Student: The target is a chalcone/stilbene synthase C-terminal domain-containing protein from Nitrososphaerota: MSFENLRLLKQKMPREYEKIKIWGFHTAGKRFVDYITQKCRIEKSQAKLTYDLMRETGNTGAVSSLQFMKKVVDKKLLSQNSLGCFFDYGWEGVNLLPFKKL

The starting nanobody, numbered sequentially, is: QVQLVESGGGLVQVGGSLRLSCVVSGSAPGIIHMGWYRQAPGKRREMVADIDLFGILDYAGSVKGRFTISRDNAKKTSYLQMNNVKPEDTGVYYCRLDAERDYWGQGTQVTVSS

Here is the predicted structure of the unmutated complex.
């Protein structure tokens, strides 16, 4: 999935987009997460776990989608009617990994 | 450590074409922008072409329609295709990677001659 498709998700599927209450990011520093949240109009509170993990682990750790999802489950941060979404990126491109409480 | 190595510069005739390459080595997490900048003698370094992590392109007005930025993710390489070059395109071209900090290449000289 290309980066431009993230902008289109909000435009084409607004009801699904509105269900996303928690955003996770492959942690690459504050500047990276700030840029994405600003461009995508994601509230800072919706990305709080990512900012907290960056603070706890310093600037050098990448956070995998599995580590992020485990924290969401352990801290009970999703309700039954809410979605989380993990933003995973690399040289191969960008993937959005939606997930929900079972 | 991150290193950027430009290549492909040289002498090119007015109206000609040249392709610059920038190979990225090392790990650079959190890439926000990849771009090309240029500096002519006695002038400030200016943006030529840029692509952000969403694929949004930005070009200097003076190069729109003539230059194209692209990338090959498998080779970790950025390209600047320069077509219909003009004397004012002469300068040192630098690859930029905007990540946790700015990374710059050493530059490659492009000289446009009649």
């Amino acid at each position: 999935m290309s980066f431009e498709n993230l902008r289109l998700l909000k435009q084409k599927m607004p009801r699904e987009y509105e269900k996303i209450k928690i955003w996770g990011f492959h942690t690459a520093g504050k500047r990276f997460v700030d840029y994405i949240t600003q461009k995508c109009r994601i509230e800072k509170s919706q990305a709080k776990l990512t900012y907290d993990l960056m603070r706890e682990t310093g600037n050098t750790g990448a956070v995998s989608s599995l580590q992020f999802m485990k924290k969401v489950v352990d801290k009970k941060l999703l309700s039954q009617n809410s979605l989380g979404c993990f933003f995973d990126y690399g040289w191969e491109g960008v993937n959005l990994l939606p997930f929900k409480k079972l | 450590q991150v290193q950027l190595v430009e290549s492909g510069g040289g002498l090119v005739q007015v109206g000609g074409s040249l392709r610059l390459s920038c190979v990225v080595s090392g790990s650079a997490p959190g890439i926000i922008h990849m771009g090309w900048y240029r500096q002519a003698p006695g002038k400030r370094r200016e943006m030529v072409a840029d692509i952000d992590l969403f694929g949004i392109l930005d070009y200097a007005g003076s190069v729109k329609g003539r230059f194209t930025i692209s990338r090959d993710n498998a080779k970790k390489t950025s390209y600047l295709q320069m077509n219909n070059v003009k004397p004012e395109d002469t300068g040192v071209y630098y690859c930029r990677l905007d990540a946790e900090r700015d990374y710059w290449g050493q530059g490659t000289q492009v000289t446009v001659s009649s």

Tutor: The structures and binding effects are all predictions and may be mistaken.

Student: The first step mutates the nanobody with F54M and A99Y. F54, in CDR2, nestles among target F3, Y35, I36, K39, C40 and F87; A99, in CDR3, makes a backbone hydrogen bond to target R31. Is predicted binding better, worse or the same?

Tutor: Worse. No reliable pose emerges. Flexible methionine may fill that largely hydrophobic site less well, though tyrosine could also contribute.

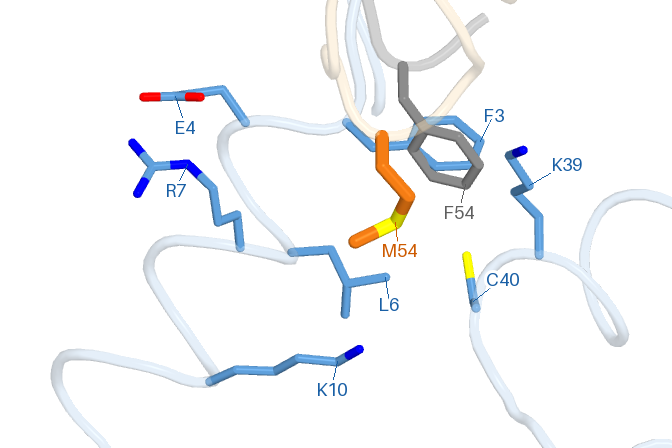
F54M is shown near target F3, K39 and C40, with the old side chain gray, the new orange and the target blue. Each close-up shows one of several predicted models, with close polar atoms joined by dashes; some don't hold up in repeat predictions, and the text doesn't count them.

Student: Next, F54Y alters that same ring, and R101K replaces an arginine grazing target R31. Will the modelled binder engage more strongly?

Tutor: No, far less strongly, with no trustworthy pose. The site may not accommodate tyrosine's hydroxyl.

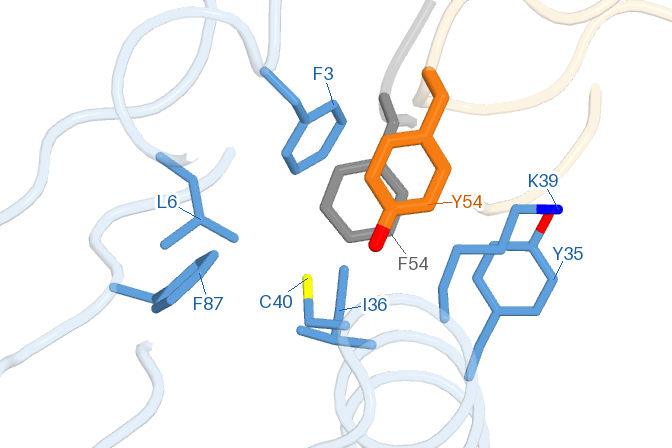
F54Y is shown near target F3, I36 and F87.

Student: L53 rests against target F32 and Y35. With L53A and F54Y, would predicted binding strengthen?

Tutor: No, it would weaken greatly, and the pose is uncertain. Both tyrosine variants fare poorly, casting suspicion on their shared mutation.

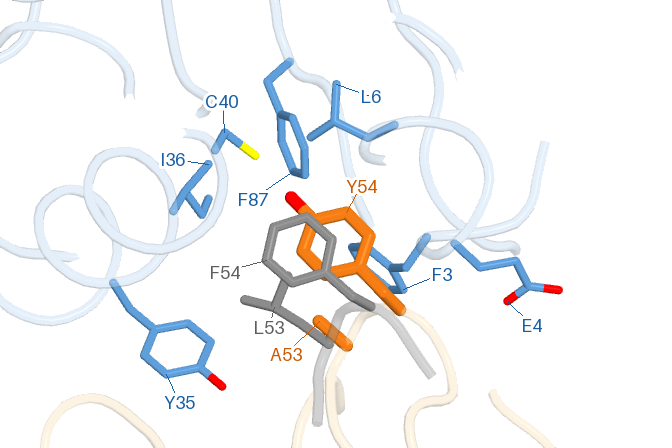
F54Y and L53A, laid onto the earlier pose, appear near target Y35 and I36.

Student: G30, in CDR1, skims target A28, F32 and Y89. How does G30V with F54A compare with the running best?

Tutor: Far worse in the prediction, without a dependable pose. Removing the ring probably leaves a cavity.

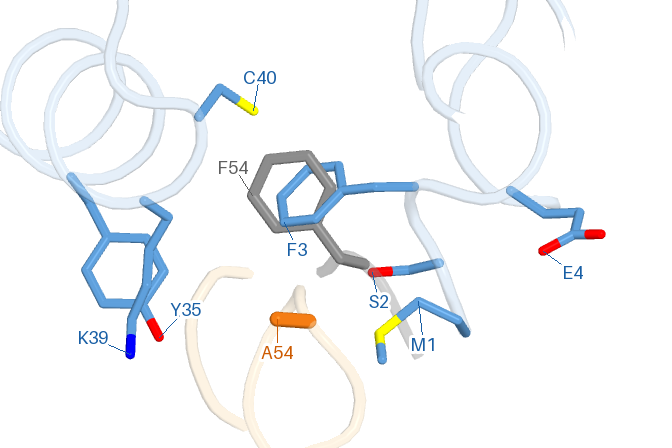
F54A is shown near target F3, Y35 and C40.

Student: Will G30S and L53M, at those positions beside target F32, tighten modelled binding?

Tutor: No, it stays about as strong. S30 meets target F32, and M53 adds I36, F87 and Y89 to leucine's partners. Methionine seems an adequate hydrophobic substitute, but extra contacts bring no clear gain.

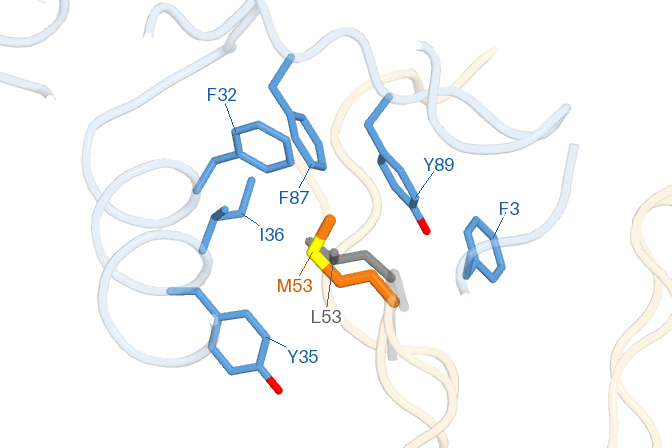
L53M is shown near target F32, Y35 and Y89.

Student: I31 lies against target W91. With G30P and I31P, would predicted binding get stronger?

Tutor: Yes, and this becomes the running best. P30 lies along target Y89, G90 and W91. P31 keeps W91 and makes a backbone hydrogen bond to Y89, while binder A28 gains one to target W91. The prolines may hold CDR1 in a suitable shape.

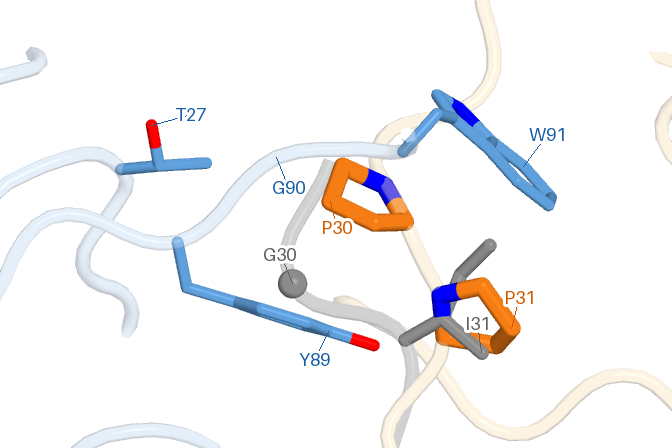
G30P and I31P appear near target Y89 and W91, with the old binder laid onto the new pose.

Student: P30I replaces that first proline, and F54S the ring now against target Y35, I36, K39 and C40. Better, worse or the same?

Tutor: Worse, as modelled, and the pose shifts. I30 keeps proline's partners, but S54 only hydrogen bonds to target Y35, probably poor compensation for the lost hydrophobic surface.

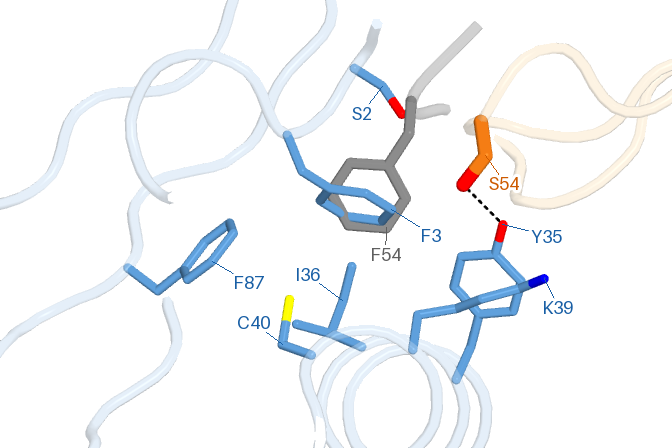
F54S is shown near target Y35, I36 and K39.

Student: A99 bonds to target R31, which E100 brushes. Will A99G and E100A strengthen predicted engagement?

Tutor: No, it is about as strong. A100 has no steady contact, while G99 keeps the backbone bond, so neither original side chain seems essential.

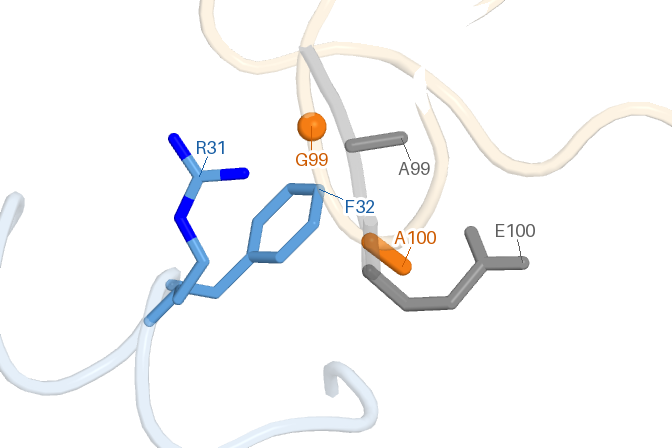
A99G and E100A are shown near target R31 and F32.

Student: L53 now touches target Y35, I36 and Y89. Would L53H, with E100Y beside target R31, strengthen computed binding?

Tutor: No, it would weaken sharply, leaving no convincing pose. Polar histidine may suit leucine's hydrophobic surroundings poorly, though tyrosine's bulk could also matter.

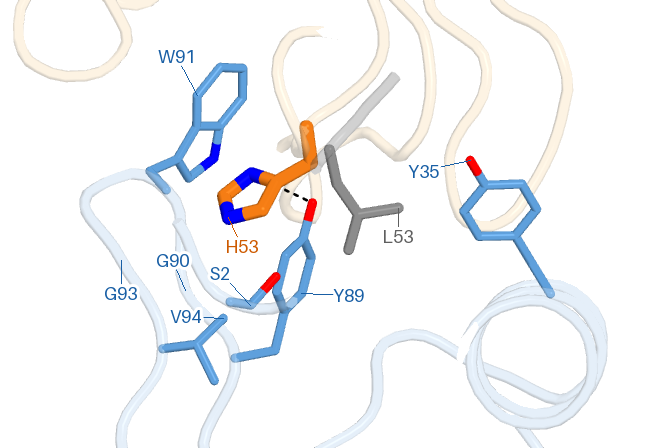
L53H is shown near target Y35, Y89 and W91.

Student: P29 grazes target W91, and P30 spans Y89 to W91. Is P29L with P30N better, worse or the same?

Tutor: Predicted worse. L29 reaches target A28; N30 touches Y89 and hydrogen bonds to the G90 backbone but loses W91. Removing two prolines may loosen the loop.

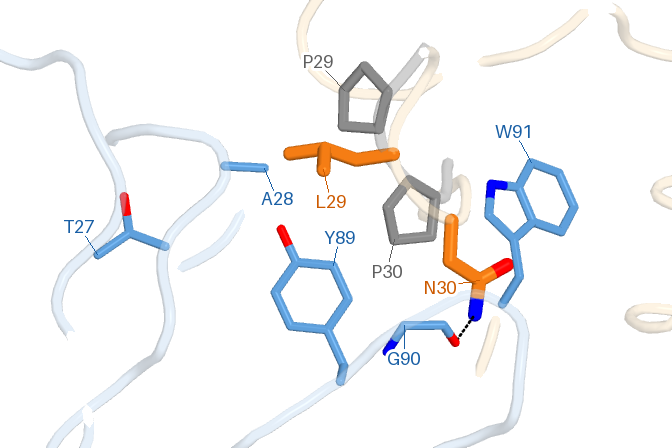
P30N and P29L are shown near target A28, Y89 and G90.

Student: Will P30G, beside target Y89 to W91, and A99G, beside R31, improve modelled engagement?

Tutor: No, it remains about level. G30 makes only light contact and G99 keeps its bond, while binder V24, M34 and L97 pick up target W91. Proline at 30 looks dispensable, hinting that P31 matters more.

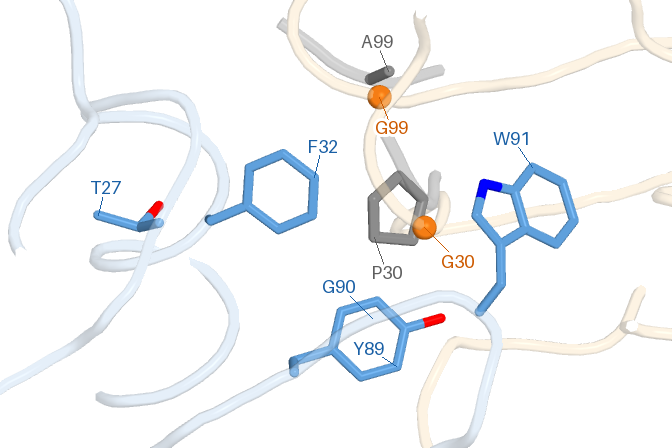
P30G and A99G are shown, with target Y89, G90 and W91.

Student: P31 holds target Y89 and W91, and L53 touches Y35, I36 and Y89. Would P31T with L53N strengthen predicted binding?

Tutor: No, it would weaken greatly, with no settled pose. A freer loop, a polar amide among hydrophobic residues, or both could explain it.

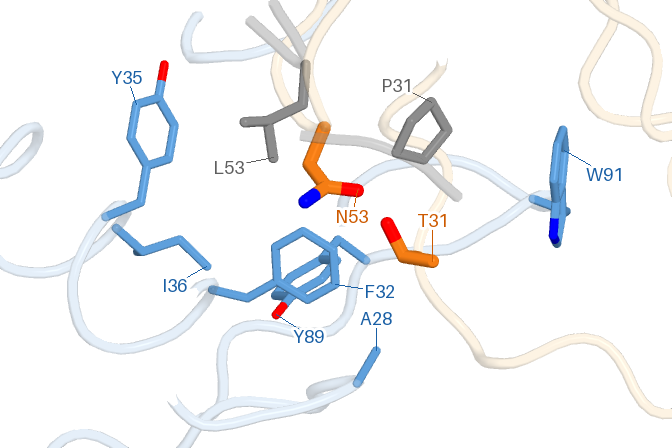
L53N and P31T are shown near target Y35, Y89 and W91.

Student: P30M changes the proline along target Y89 to W91, and I56D a CDR2 residue just reaching target K39. How does the pair compare?

Tutor: Predicted better, and both mutations join the running best. M30 touches target F3, G90 and W91. D56 forms salt bridges with target R7 and K39, and binder D52 gains one with K39, though P31 loses its hydrogen bond. Charge pairing plausibly helps, but methionine's share cannot be separated.

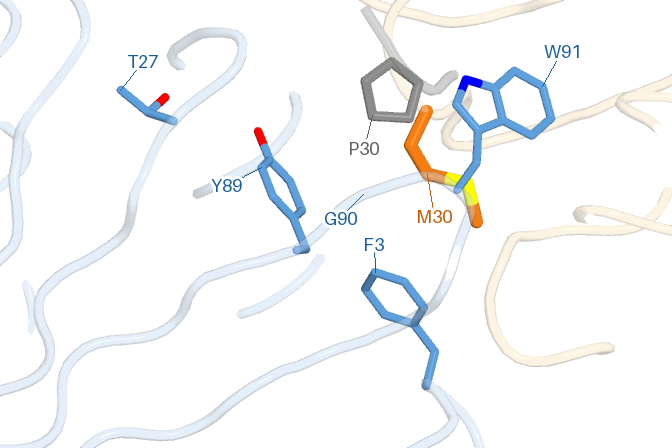
P30M is shown near target F3, G90 and W91.

Student: A99 still bonds to target R31, and E100 skims A28 and R31. Will A99L with E100D make modelled binding stronger?

Tutor: No, about as strong. L99 keeps the backbone bond and D100 only brushes R31, so little seems to change.

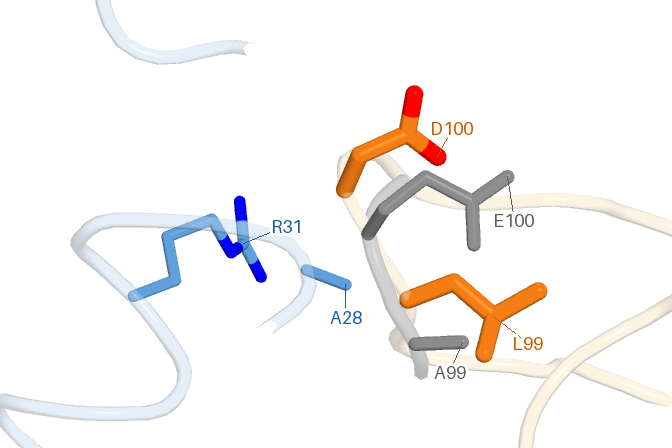
A99L and E100D are shown near target A28 and R31.

Student: M30 touches target F3, G90 and W91, and A99 bonds to R31. With M30S and A99P, would predicted binding strengthen?

Tutor: No, it would fall steeply. S30 trades target F3 for a hydrogen bond to Y89, and P99 loses the R31 bond. Since serine at 30 is tolerated earlier, proline may be distorting CDR3.

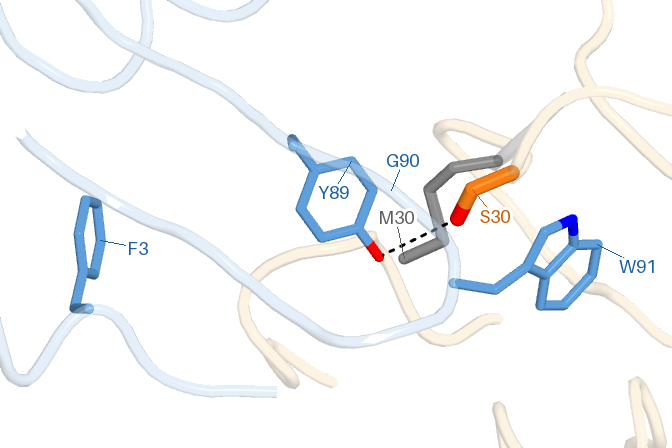
M30S is shown near target F3, Y89 and W91.

Student: D52 hydrogen bonds to target Y35 and pairs with K39. Is D52M, with A99Y beside target R31, better, worse or the same?

Tutor: Far worse by prediction, with no reliable pose. Methionine cannot reproduce those polar interactions, although tyrosine at 99 is again a suspect.

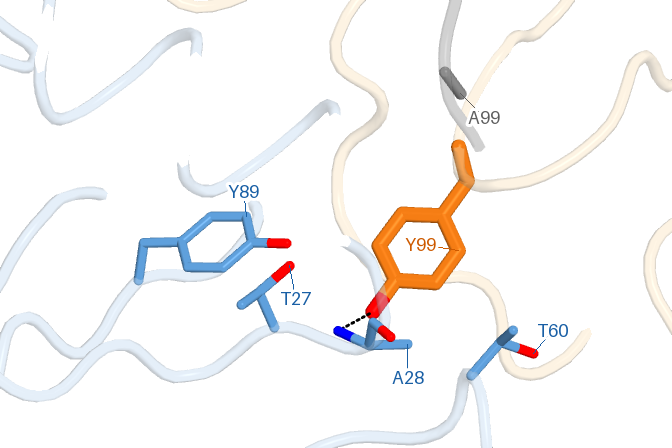
A99Y is shown near target T27, A28 and Y89.

Student: M30 sits by target F3, G90 and W91; F54 by F3, R7, Y35, I36, K39 and C40. Will M30K and F54D increase computed binding?

Tutor: No, it drops greatly. K30 touches target Y89 and G90. D54 pairs with target R7, but binder D56 loses that bridge, and position 54 gives up Y35, I36 and C40. Charge apparently cannot replace the ring's packing.

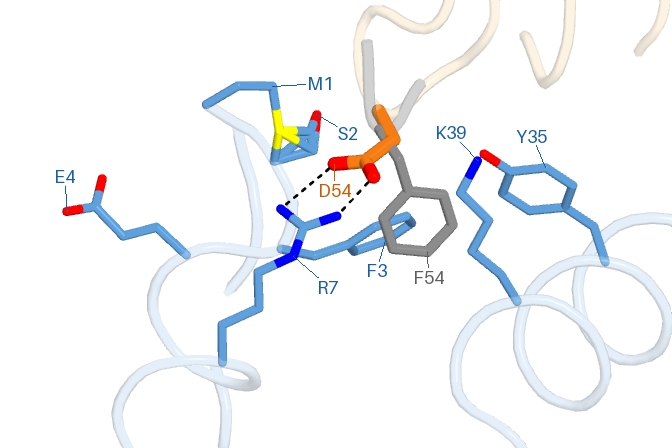
F54D is shown near target F3, R7 and K39.

Student: D52 holds target Y35 and K39, and L53 now meets F3, F32 and I36. Would D52Y with L53S strengthen predicted binding?

Tutor: No, it would weaken severely, and the pose is unresolved. Losing both the charge and the hydrophobic side chain probably undermines CDR2.

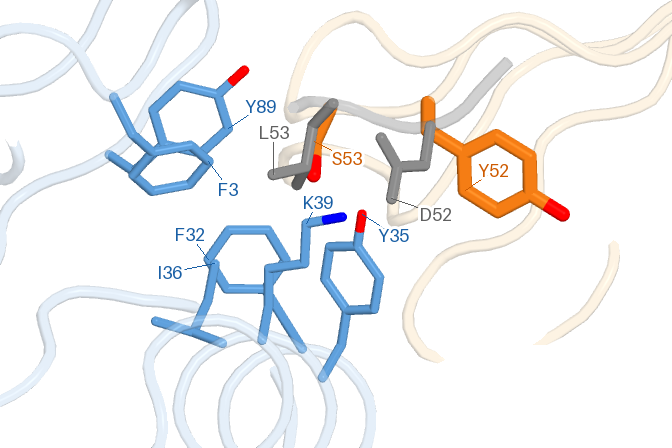
L53S and D52Y are shown near target F32, Y35 and K39.

Student: P29 skims target A28 and W91, and A99 bonds to R31. How does P29F with A99L compare with the running best?

Tutor: Better in the prediction, so both are kept. F29 spreads across target H26, T27, A28 and Y89, and its backbone hydrogen bonds to W91, as does binder S27's. L99 only grazes R31, and D52 loses its salt bridge. The new ring is the likelier contributor, since A99L changes little when paired with E100D.

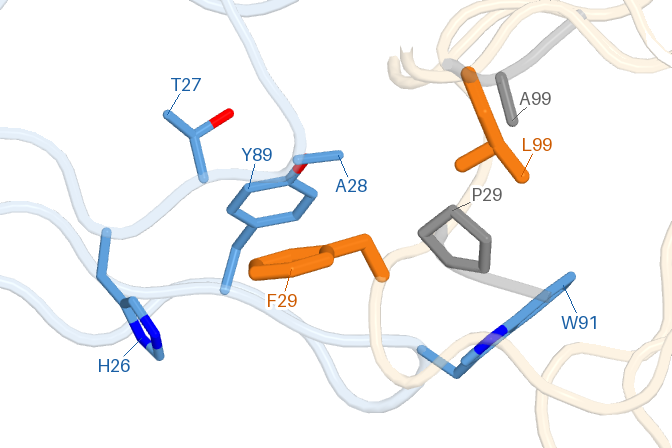
P29F and A99L are shown, with target H26, A28, Y89 and W91.

Student: Which design is best overall?

Tutor: That one, carrying P29F, G30M, I31P, I56D and A99L. It is predicted to bind far better than the start, with a confidently modelled interface: QVQLVESGGGLVQVGGSLRLSCVVSGSAFMPIHMGWYRQAPGKRREMVADIDLFGDLDYAGSVKGRFTISRDNAKKTSYLQMNNVKPEDTGVYYCRLDLERDYWGQGTQVTVSS

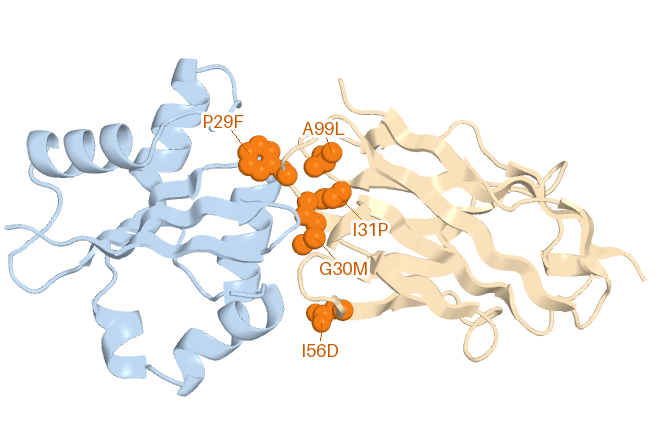
The final complex shows the target pale blue, the binder pale orange and the changed side chains as orange spheres.

Student: What does this target want from a binder?

Tutor: The predictions favor hydrophobic CDR2 side chains against target F3, F32, Y35 and I36: phenylalanine at binder position 54, and leucine or methionine at 53. Around target Y89 and W91, they favor phenylalanine at 29 and proline at 31, with framework V24, N73 and K76 also meeting W91. Position 30 carries methionine but is more forgiving.

They also favor aspartates on the binder: D52 for target Y35, D56 for R7, and D98 and D102 for R31. They disfavor replacing F54 or D52, small or polar residues at 53, and proline or tyrosine at 99. Because mutations always come in pairs, each of these individual preferences remains an inference.